# Mutating a nanobody against a YpoC-like domain

The target was a YpoC-like domain-containing protein from Bacillaceae, and the sequence used may represent just one domain. The nanobody's site was a largely helical surface with adjoining loops, mixing charged and hydrophobic side chains.

Target sequence: MNDQSMTASDLLEEWNGMKAQLEDVFRKREQKNAKLLMEKGIALFNQFLNIANDLDVSIGKVISYDELDVKPVNLKERLEFIISRPHLYHSYRQLSELMIELQKLYVKNELIKKSSSRKS

Starting nanobody: QLQLVESGGGLVQPGGSLRLSCEASGFELSLFLMGWYRQAPGKQRELVAFISKEQDTLYADSVKGRFTISRDNAKNTVYLQMNSLRPEDTAIYYCAAEDVGNPLIKRYWGKGTPVTVSS

Here is the predicted structure of the unmutated complex.
């Protein structure tokens, strides 16, 4: 398996397009569609988390949050709450914050990698 | 041994139909959000359809009314019925499985099945 076509930039573009849809379905109280879009949003966040940490995790394998170098604060508690209640607007807002936080951390970590590649 | 294997692609005339299948081995599809994506040459992979564990569906606007996603959990298989095919539907079609209940599991992709709609 290899899918290098989904860069962090591509993934964030997909998420930003979904945000407009999510705002619309929540405003219209379309509960089924909101839940489905939220499940997709959670999956995008999971994929971004893997990209940011260079994880090659297959379906059915689990790693601990302690193995993540790049993660928002209190990730486990926040994400588990969102997963348990994906149809709530509050969960959508929290997911949006996690996306923003991970993007900032990812960019910071990529800059650090470039700085440390120089020697002597 | 976790695999998603797509099949059913091929060459078809505009207006024709194809039925894609995606069979999983090594895990149970019933526990996952399943999706079909497609990737045309030189383009990004794009969403075509999703189906939830509860059988609720979501489609890209470009395929609504023409494509139908379904799942048969007993056969561990997801289908994409593609009707009224157009040249712009030409792409490699990929099946994807997503475990929204386990946040550290990466979206898993099949190898893809090519679909060509000749103009």
């Amino acid at each position: 398996m290899n899918d290098q076509s989904m860069t962090a930039s591509d993934l964030l573009e997909e998420w930003n397009g979904m945000k407009a849809q999510l705002e619309d379905v929540f405003r219209k109280r379309e509960q089924k569609n909101a839940k489905l879009l939220m499940e997709k949003g959670i999956a995008l966040f999971n994929q971004f988390l893997n990209i940011a940490n260079d994880l090659d995790v297959s379906i059915g394998k689990v790693i601990s949050y302690d193995e993540l170098d790049v993660k928002p604060v209190n990730l486990k508690e926040r994400l588990e709450f969102i997963i348990s209640r994906p149809h709530l607007y509050h969960s959508y807002r929290q997911l949006s914050e996690l996306m923003i936080e991970l993007q900032k951390l990812y960019v910071k970590n990529e800059l650090i990698k470039k700085s440390s590649s120089r020697k002597s | 041994q976790l695999q998603l294997v797509e099949s059913g692609g091929g060459l078809v005339q505009p207006g024709g139909s194809l039925r894609l299948s995606c069979e999983a081995s090594g895990f149970e599809l019933s526990l996952f959000l399943m999706g079909w994506y497609r990737q045309a040459p030189g383009k990004q992979r794009e969403l075509v359809a999703f189906i939830s564990k509860e059988q609720d569906t979501l489609y890209a606007d470009s395929v609504k009314g023409r494509f139908t996603i379904s799942r048969d959990n007993a056969k561990n298989t997801v289908y994409l019925q593609m009707n009224s095919l157009r040249p712009e539907d030409t792409a490699i079609y990929y099946c994807a499985a997503e475990d929204v209940g386990n946040p550290l599991i990466k979206r898993y992709w099949g190898k893809g099945t090519p679909v060509t709609v000749s103009s």

However plausible, all structures and binding effects here were predicted, not measured. Numbering is sequential along each chain and follows no antibody scheme. Each step made one mutation in the incumbent, the best nanobody so far, within a complementarity-determining region (CDR).

## 1. Tryptophan in place of Ile105

Ile105, in CDR3, rested against the target's Ile59 and Gly60. The predicted affinity class for tryptophan was unaltered, so isoleucine stayed. The larger ring kept only the Ile59 contact, and new polar bonds elsewhere brought no net benefit.

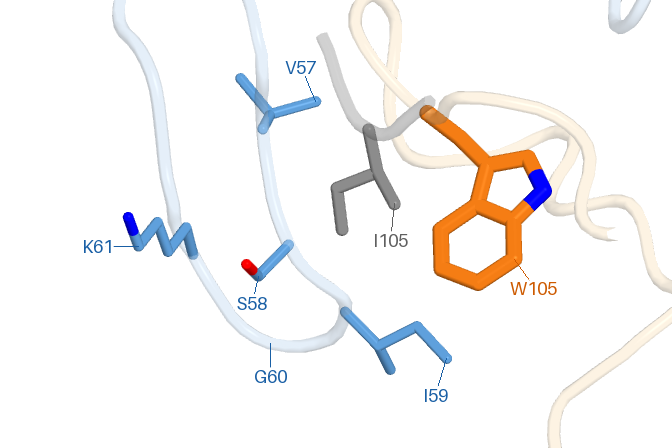
Tryptophan (orange) in place of Ile105 (gray), near target Ile59 and Gly60 (blue). Each close-up shows one of several predicted models, with close polar atoms joined by dashes; the text follows the consensus of the predictions, so the two can differ.

## 2. Serine in place of Asp99

Asp99, in CDR3, only grazed the target's Asn46. Following the mutation to serine, the nanobody was predicted to bind more strongly and became the incumbent.

Ser99 made a backbone hydrogen bond with Asn46. Elsewhere, the binder's Leu33 met target Lys40, its Arg107 formed a salt bridge with target Glu14, and its Tyr108 hydrogen-bonded to target Ile59, while its Gln44 lost a bond to target Asp10. A backbone bond needs no particular side chain, so removing the charge may have helped indirectly, by letting the loop settle.

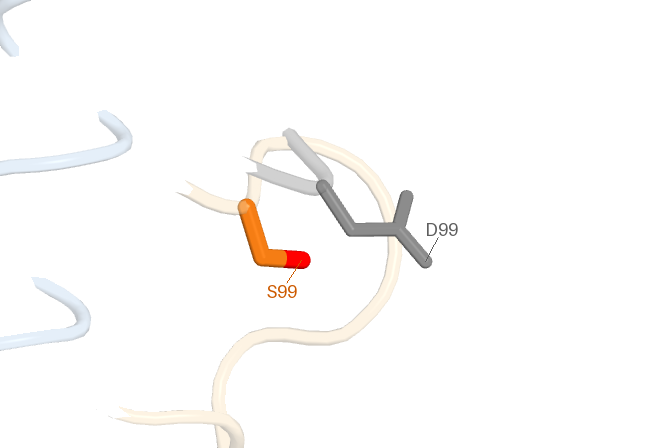
Serine in place of Asp99, with no target residue near enough to draw.

## 3. Proline in place of Lys106

Lys106, in CDR3, lay against target Asn50 and formed a salt bridge with target Asp56. Proline was modeled here and appeared to impair binding, so it was dropped. It touched target Val57 instead, and the bond between binder Ser99 and target Asn46 disappeared. Losing the charge pair probably mattered, and proline's rigid backbone may also have disturbed the loop.

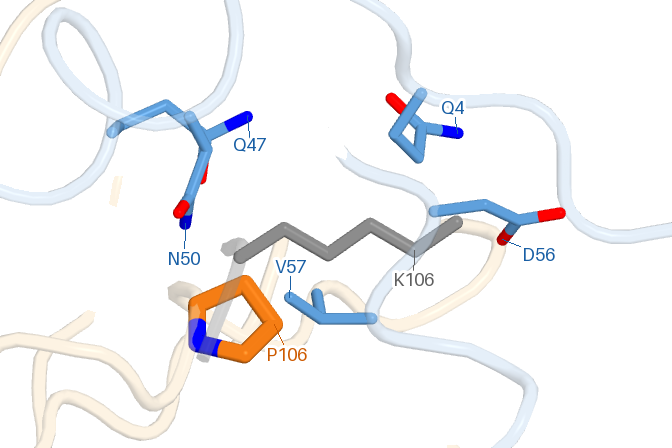
Proline in place of Lys106, near target Asn50, Asp56 and Val57.

## 4. Phenylalanine in place of Tyr108

Tyr108, in CDR3, leaned on target Ile59 and hydrogen-bonded to its backbone. With phenylalanine, predicted binding held steady versus the incumbent, which was retained. The ring still met Ile59, suggesting that the hydroxyl's bond added little.

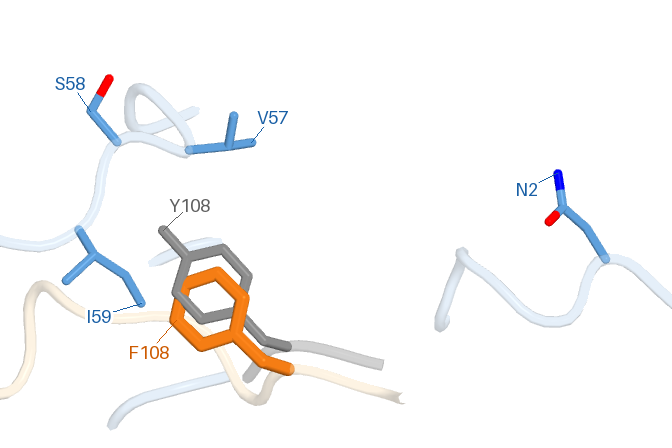
Phenylalanine in place of Tyr108, near target Ile59.

## 5. Isoleucine in place of Lys106

This step returned to the lysine that touched target Asn50 and paired with target Asp56. As for isoleucine, predicted binding suffered greatly, and lysine stayed. Isoleucine contacted target Asn50 and Val57 but could form no salt bridge, and binder Leu33 and Tyr108 lost their step 2 gains. Together with proline, this suggested that hydrophobic contact could not replace the positive charge.

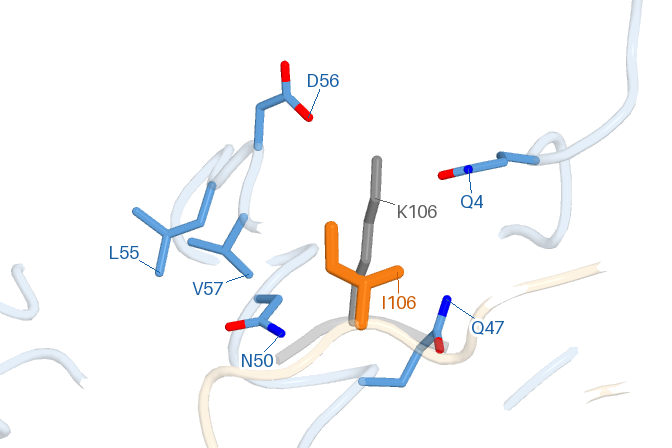
Isoleucine in place of Lys106, near target Asn50, Asp56 and Val57.

## 6. Alanine in place of Leu104

Leu104, in CDR3, nestled against target Ile63 and Leu68 and made a backbone hydrogen bond with target Asn50. The computed affinity class for alanine was unchanged, and leucine remained. Alanine kept the bond and the Ile63 contact, trading Leu68 for target Val57. Contacts shifted elsewhere too, perhaps offsetting the lost bulk.

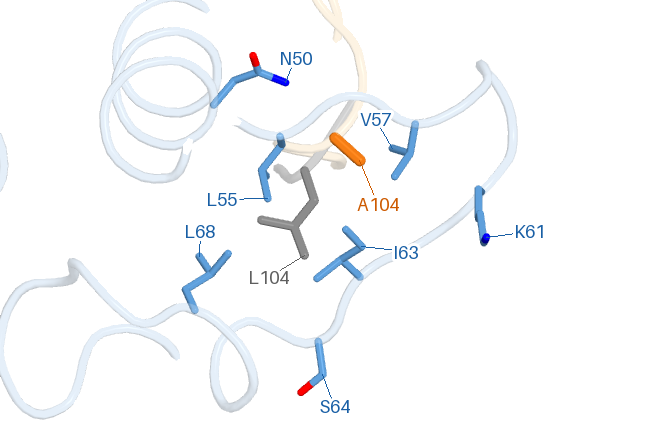
Alanine in place of Leu104, near target Asn50, Val57, Ile63 and Leu68.

## 7. Phenylalanine in place of Ser52

Ser52, in CDR2, lightly brushed target Leu36 and Glu39. Following the mutation to phenylalanine, the nanobody was predicted to bind far more weakly, and serine was kept. The complex could not be modeled reliably, so no contacts could be interpreted. Crowding by the ring was one possible cause.

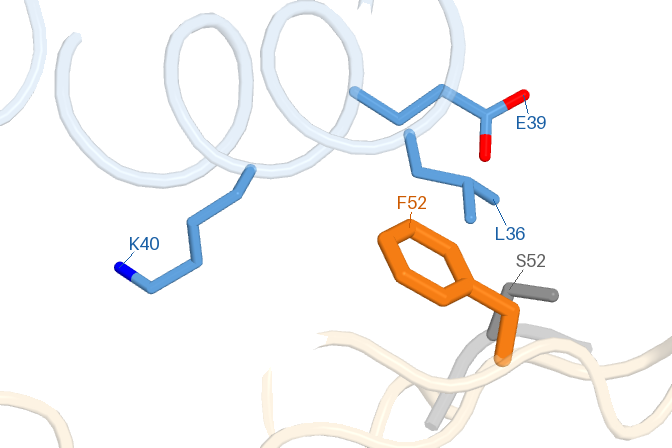
Phenylalanine in place of Ser52, near target Leu36, Glu39 and Lys40.

## 8. Methionine in place of Leu58

Leu58, in CDR2, sat against Asn33, Leu36 and Leu37 on a target helix. Methionine was modeled in this case and appeared to enhance binding, so it was carried forward with Ser99. It touched the same residues, while the binder's framework Tyr37 gained contact with target Glu14. The contacts did not clearly explain the gain, though a flexible, unbranched chain may have fitted the helix more comfortably.

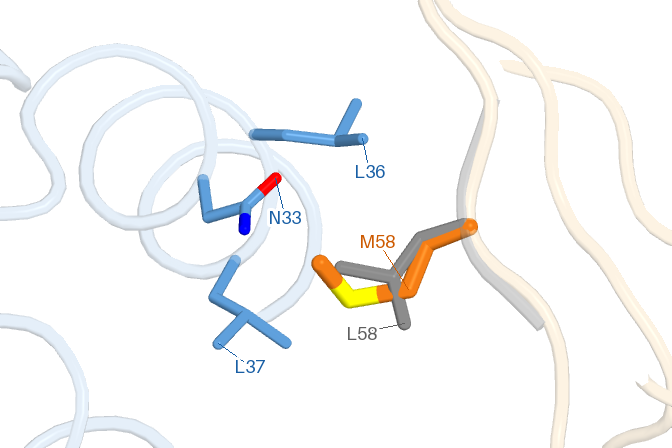
Methionine in place of Leu58, near target Asn33, Leu36 and Leu37.

## 9. Phenylalanine in place of Leu104

Leu104 still lay against target Ile63 and Leu68. With phenylalanine, predicted binding improved over the incumbent, and the mutation was kept. The ring held both contacts and added target Ser64 and Tyr65. Since alanine had matched leucine, binding did not simply track size. More likely, the flat ring covered surface that neither smaller residue used well.

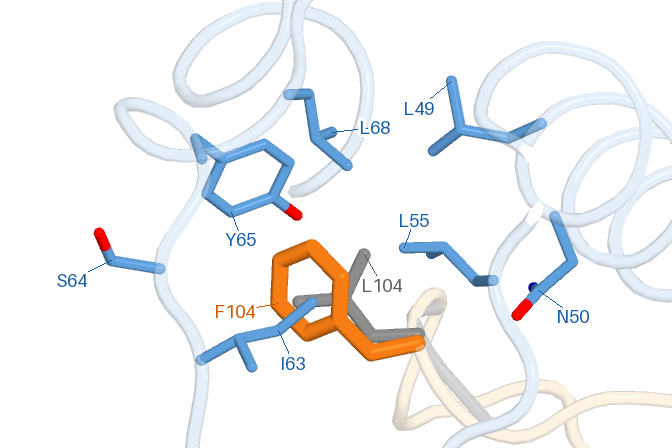
Phenylalanine in place of Leu104, near target Ile63, Ser64, Tyr65 and Leu68.

## 10. Asparagine in place of Glu54

Glu54, in CDR2, formed a salt bridge with target Lys35 but also sat near the negatively charged target Glu39. As for asparagine, predicted binding was unaffected, and glutamate stayed. Asparagine scarcely reached Lys35. An attraction and a repulsion had vanished together and probably canceled.

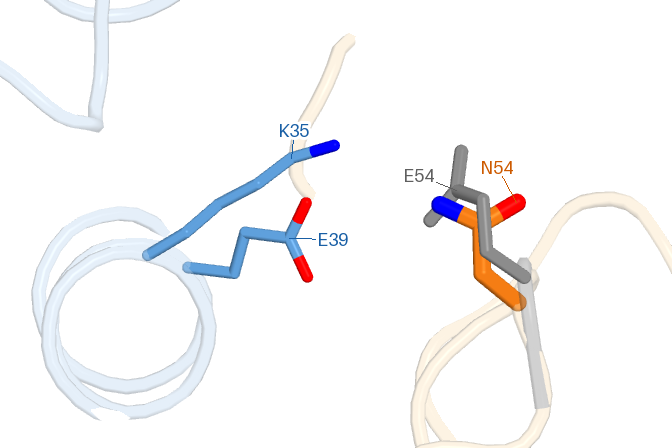
Asparagine in place of Glu54, near target Lys35 and Glu39.

## 11. Aspartate in place of Asn102

Asn102, in CDR3, made only glancing contact with target Asn46. The predicted affinity class for aspartate was unaltered, so the incumbent stood. Contact remained marginal, and the new charge apparently had little to act on.

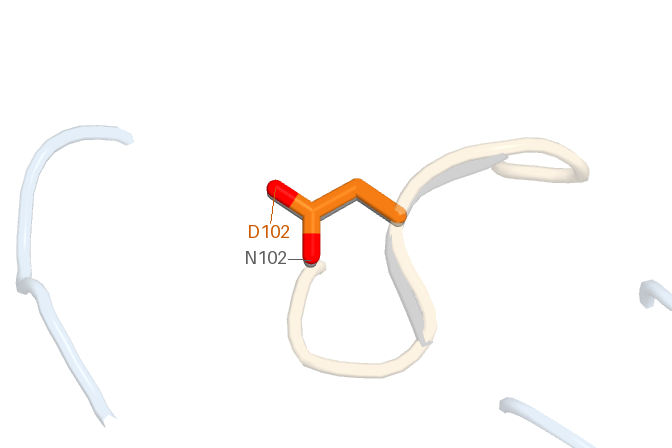
Aspartate in place of Asn102, with no target residue near enough to draw.

## 12. Glutamine in place of Met58

Met58 covered target Asn33, Leu36 and Leu37. Following the mutation to glutamine, the nanobody was expected to bind about as strongly as before, and methionine remained. Glutamine kept only the Leu37 contact. It is polar but similarly long and unbranched, so shape may have counted for more than hydrophobicity.

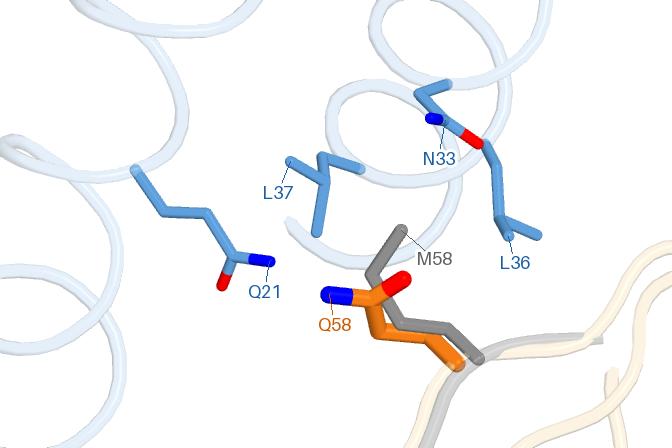
Glutamine in place of Met58, near target Asn33, Leu36 and Leu37.

## 13. Threonine in place of Ser99

Ser99 held its backbone hydrogen bond with target Asn46. Threonine was modeled here and appeared to leave binding unaffected, so serine stayed. The bond persisted, and binder Ile105 gained contact with target Val57. Either small, neutral side chain seemed to suit the loop.

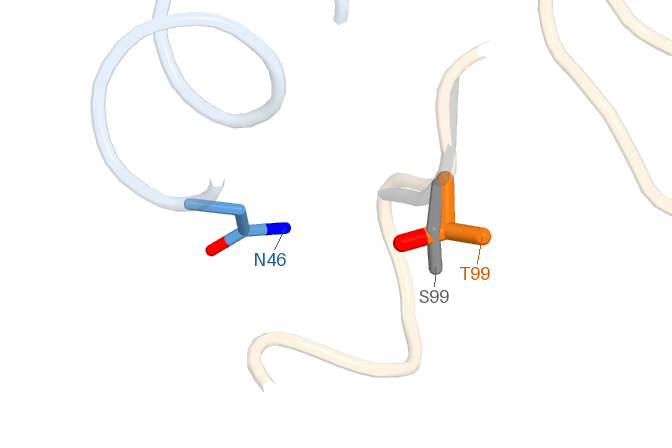
Threonine in place of Ser99, near target Asn46.

## 14. Arginine in place of Gly101

Gly101, in CDR3, hardly reached target Ile83. With arginine, computed binding held steady versus the incumbent, and glycine was retained. Arginine lay against Ile83, but the cost of immobilizing its long chain may have consumed any benefit.

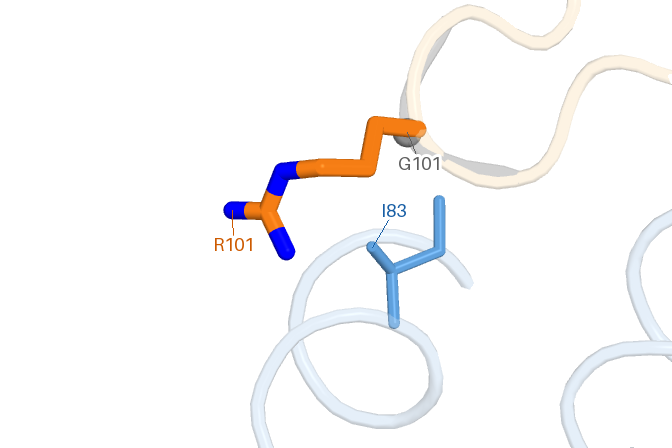
Arginine in place of Gly101, near target Ile83.

## 15. Glutamine in place of Asp56

The binder's own Asp56, in CDR2, touched target Lys32 and Leu36. As for glutamine, predicted binding was unaffected, and aspartate stayed. Only the Leu36 contact survived, implying that the one with Lys32 had contributed little.

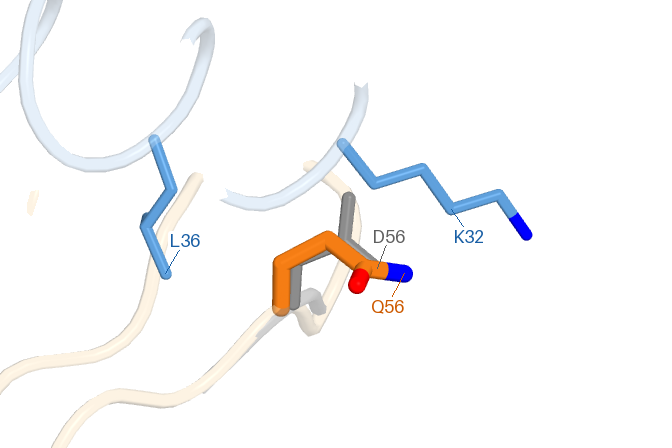
Glutamine in place of binder Asp56, near target Lys32 and Leu36.

## 16. Glutamine in place of Glu54

Glu54 still paired with target Lys35, close to target Glu39. The predicted affinity class for glutamine was unchanged, and the incumbent remained. Glutamine just skimmed both residues. Because it keeps glutamate's length without its charge, the result supported the cancellation proposed in step 10.

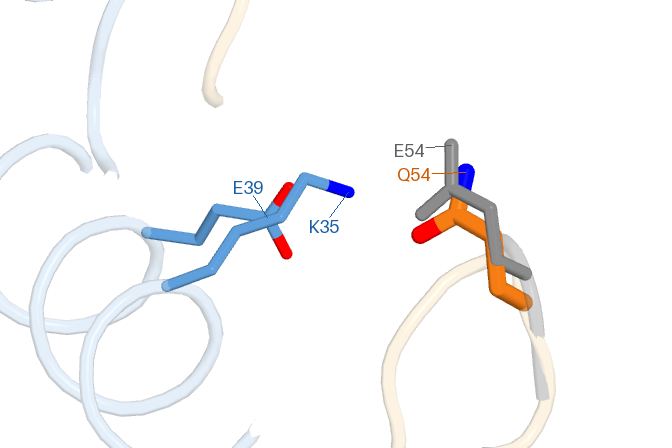
Glutamine in place of Glu54, near target Lys35 and Glu39.

## 17. Phenylalanine in place of Ser52

Ser52, still faintly touching target Leu36 and Glu39, was replaced again, now in a binder carrying Met58 and Phe104. Following the mutation to phenylalanine, the nanobody was predicted to bind more weakly, so serine stayed. This time the ring pressed against Leu36 and Glu39, but binder Glu54 lost its salt bridge and Met58 lost contact with target Asn33. The added bulk probably displaced its neighbors.

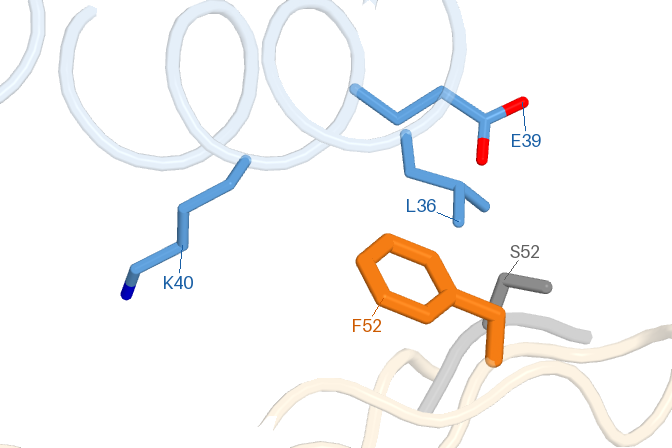
Phenylalanine in place of Ser52, near target Leu36 and Glu39.

## The resulting design

The best design carried serine in place of Asp99, methionine in place of Leu58 and phenylalanine in place of Leu104. Its predicted binding was far better than the starting nanobody's, and its interface was modeled with confidence.

Final nanobody: QLQLVESGGGLVQPGGSLRLSCEASGFELSLFLMGWYRQAPGKQRELVAFISKEQDTMYADSVKGRFTISRDNAKNTVYLQMNSLRPEDTAIYYCAAESVGNPFIKRYWGKGTPVTVSS

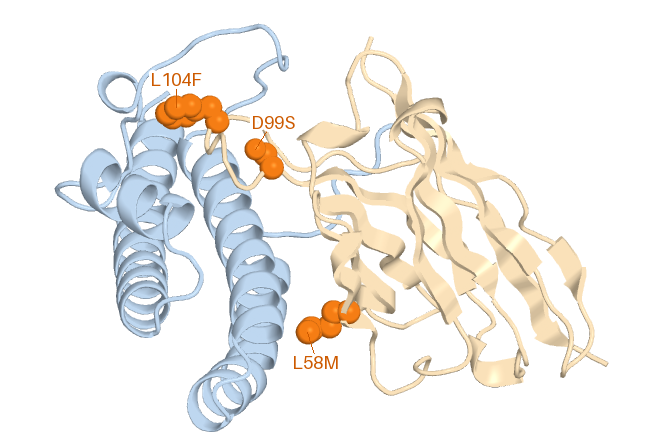
The whole final complex, with the target pale blue, the binder pale orange and the mutated side chains as orange spheres.

## What this target wants from a binder

In CDR3, the predictions favored a positive lysine at 106 opposite target Asp56, an aromatic ring at 104 against target Ile63, Tyr65 and Leu68, and a small, neutral residue at 99 beside target Asn46. In CDR2, they favored a long, unbranched side chain at 58 and a small one at 52.

The modeled interface also included binder Leu2, Phe27 and Phe32 around target Ile59, and salt bridges from binder Glu98 and Arg107 to target Lys40 and Glu14, respectively. No step tested those residues. Binder positions 54, 56, 101, 102, 105 and 108 tolerated the mutations tried but gained nothing.

The predictions argued against aspartate at 99, a bulky ring at 52, and trading the charge at 106 for a nonpolar side chain.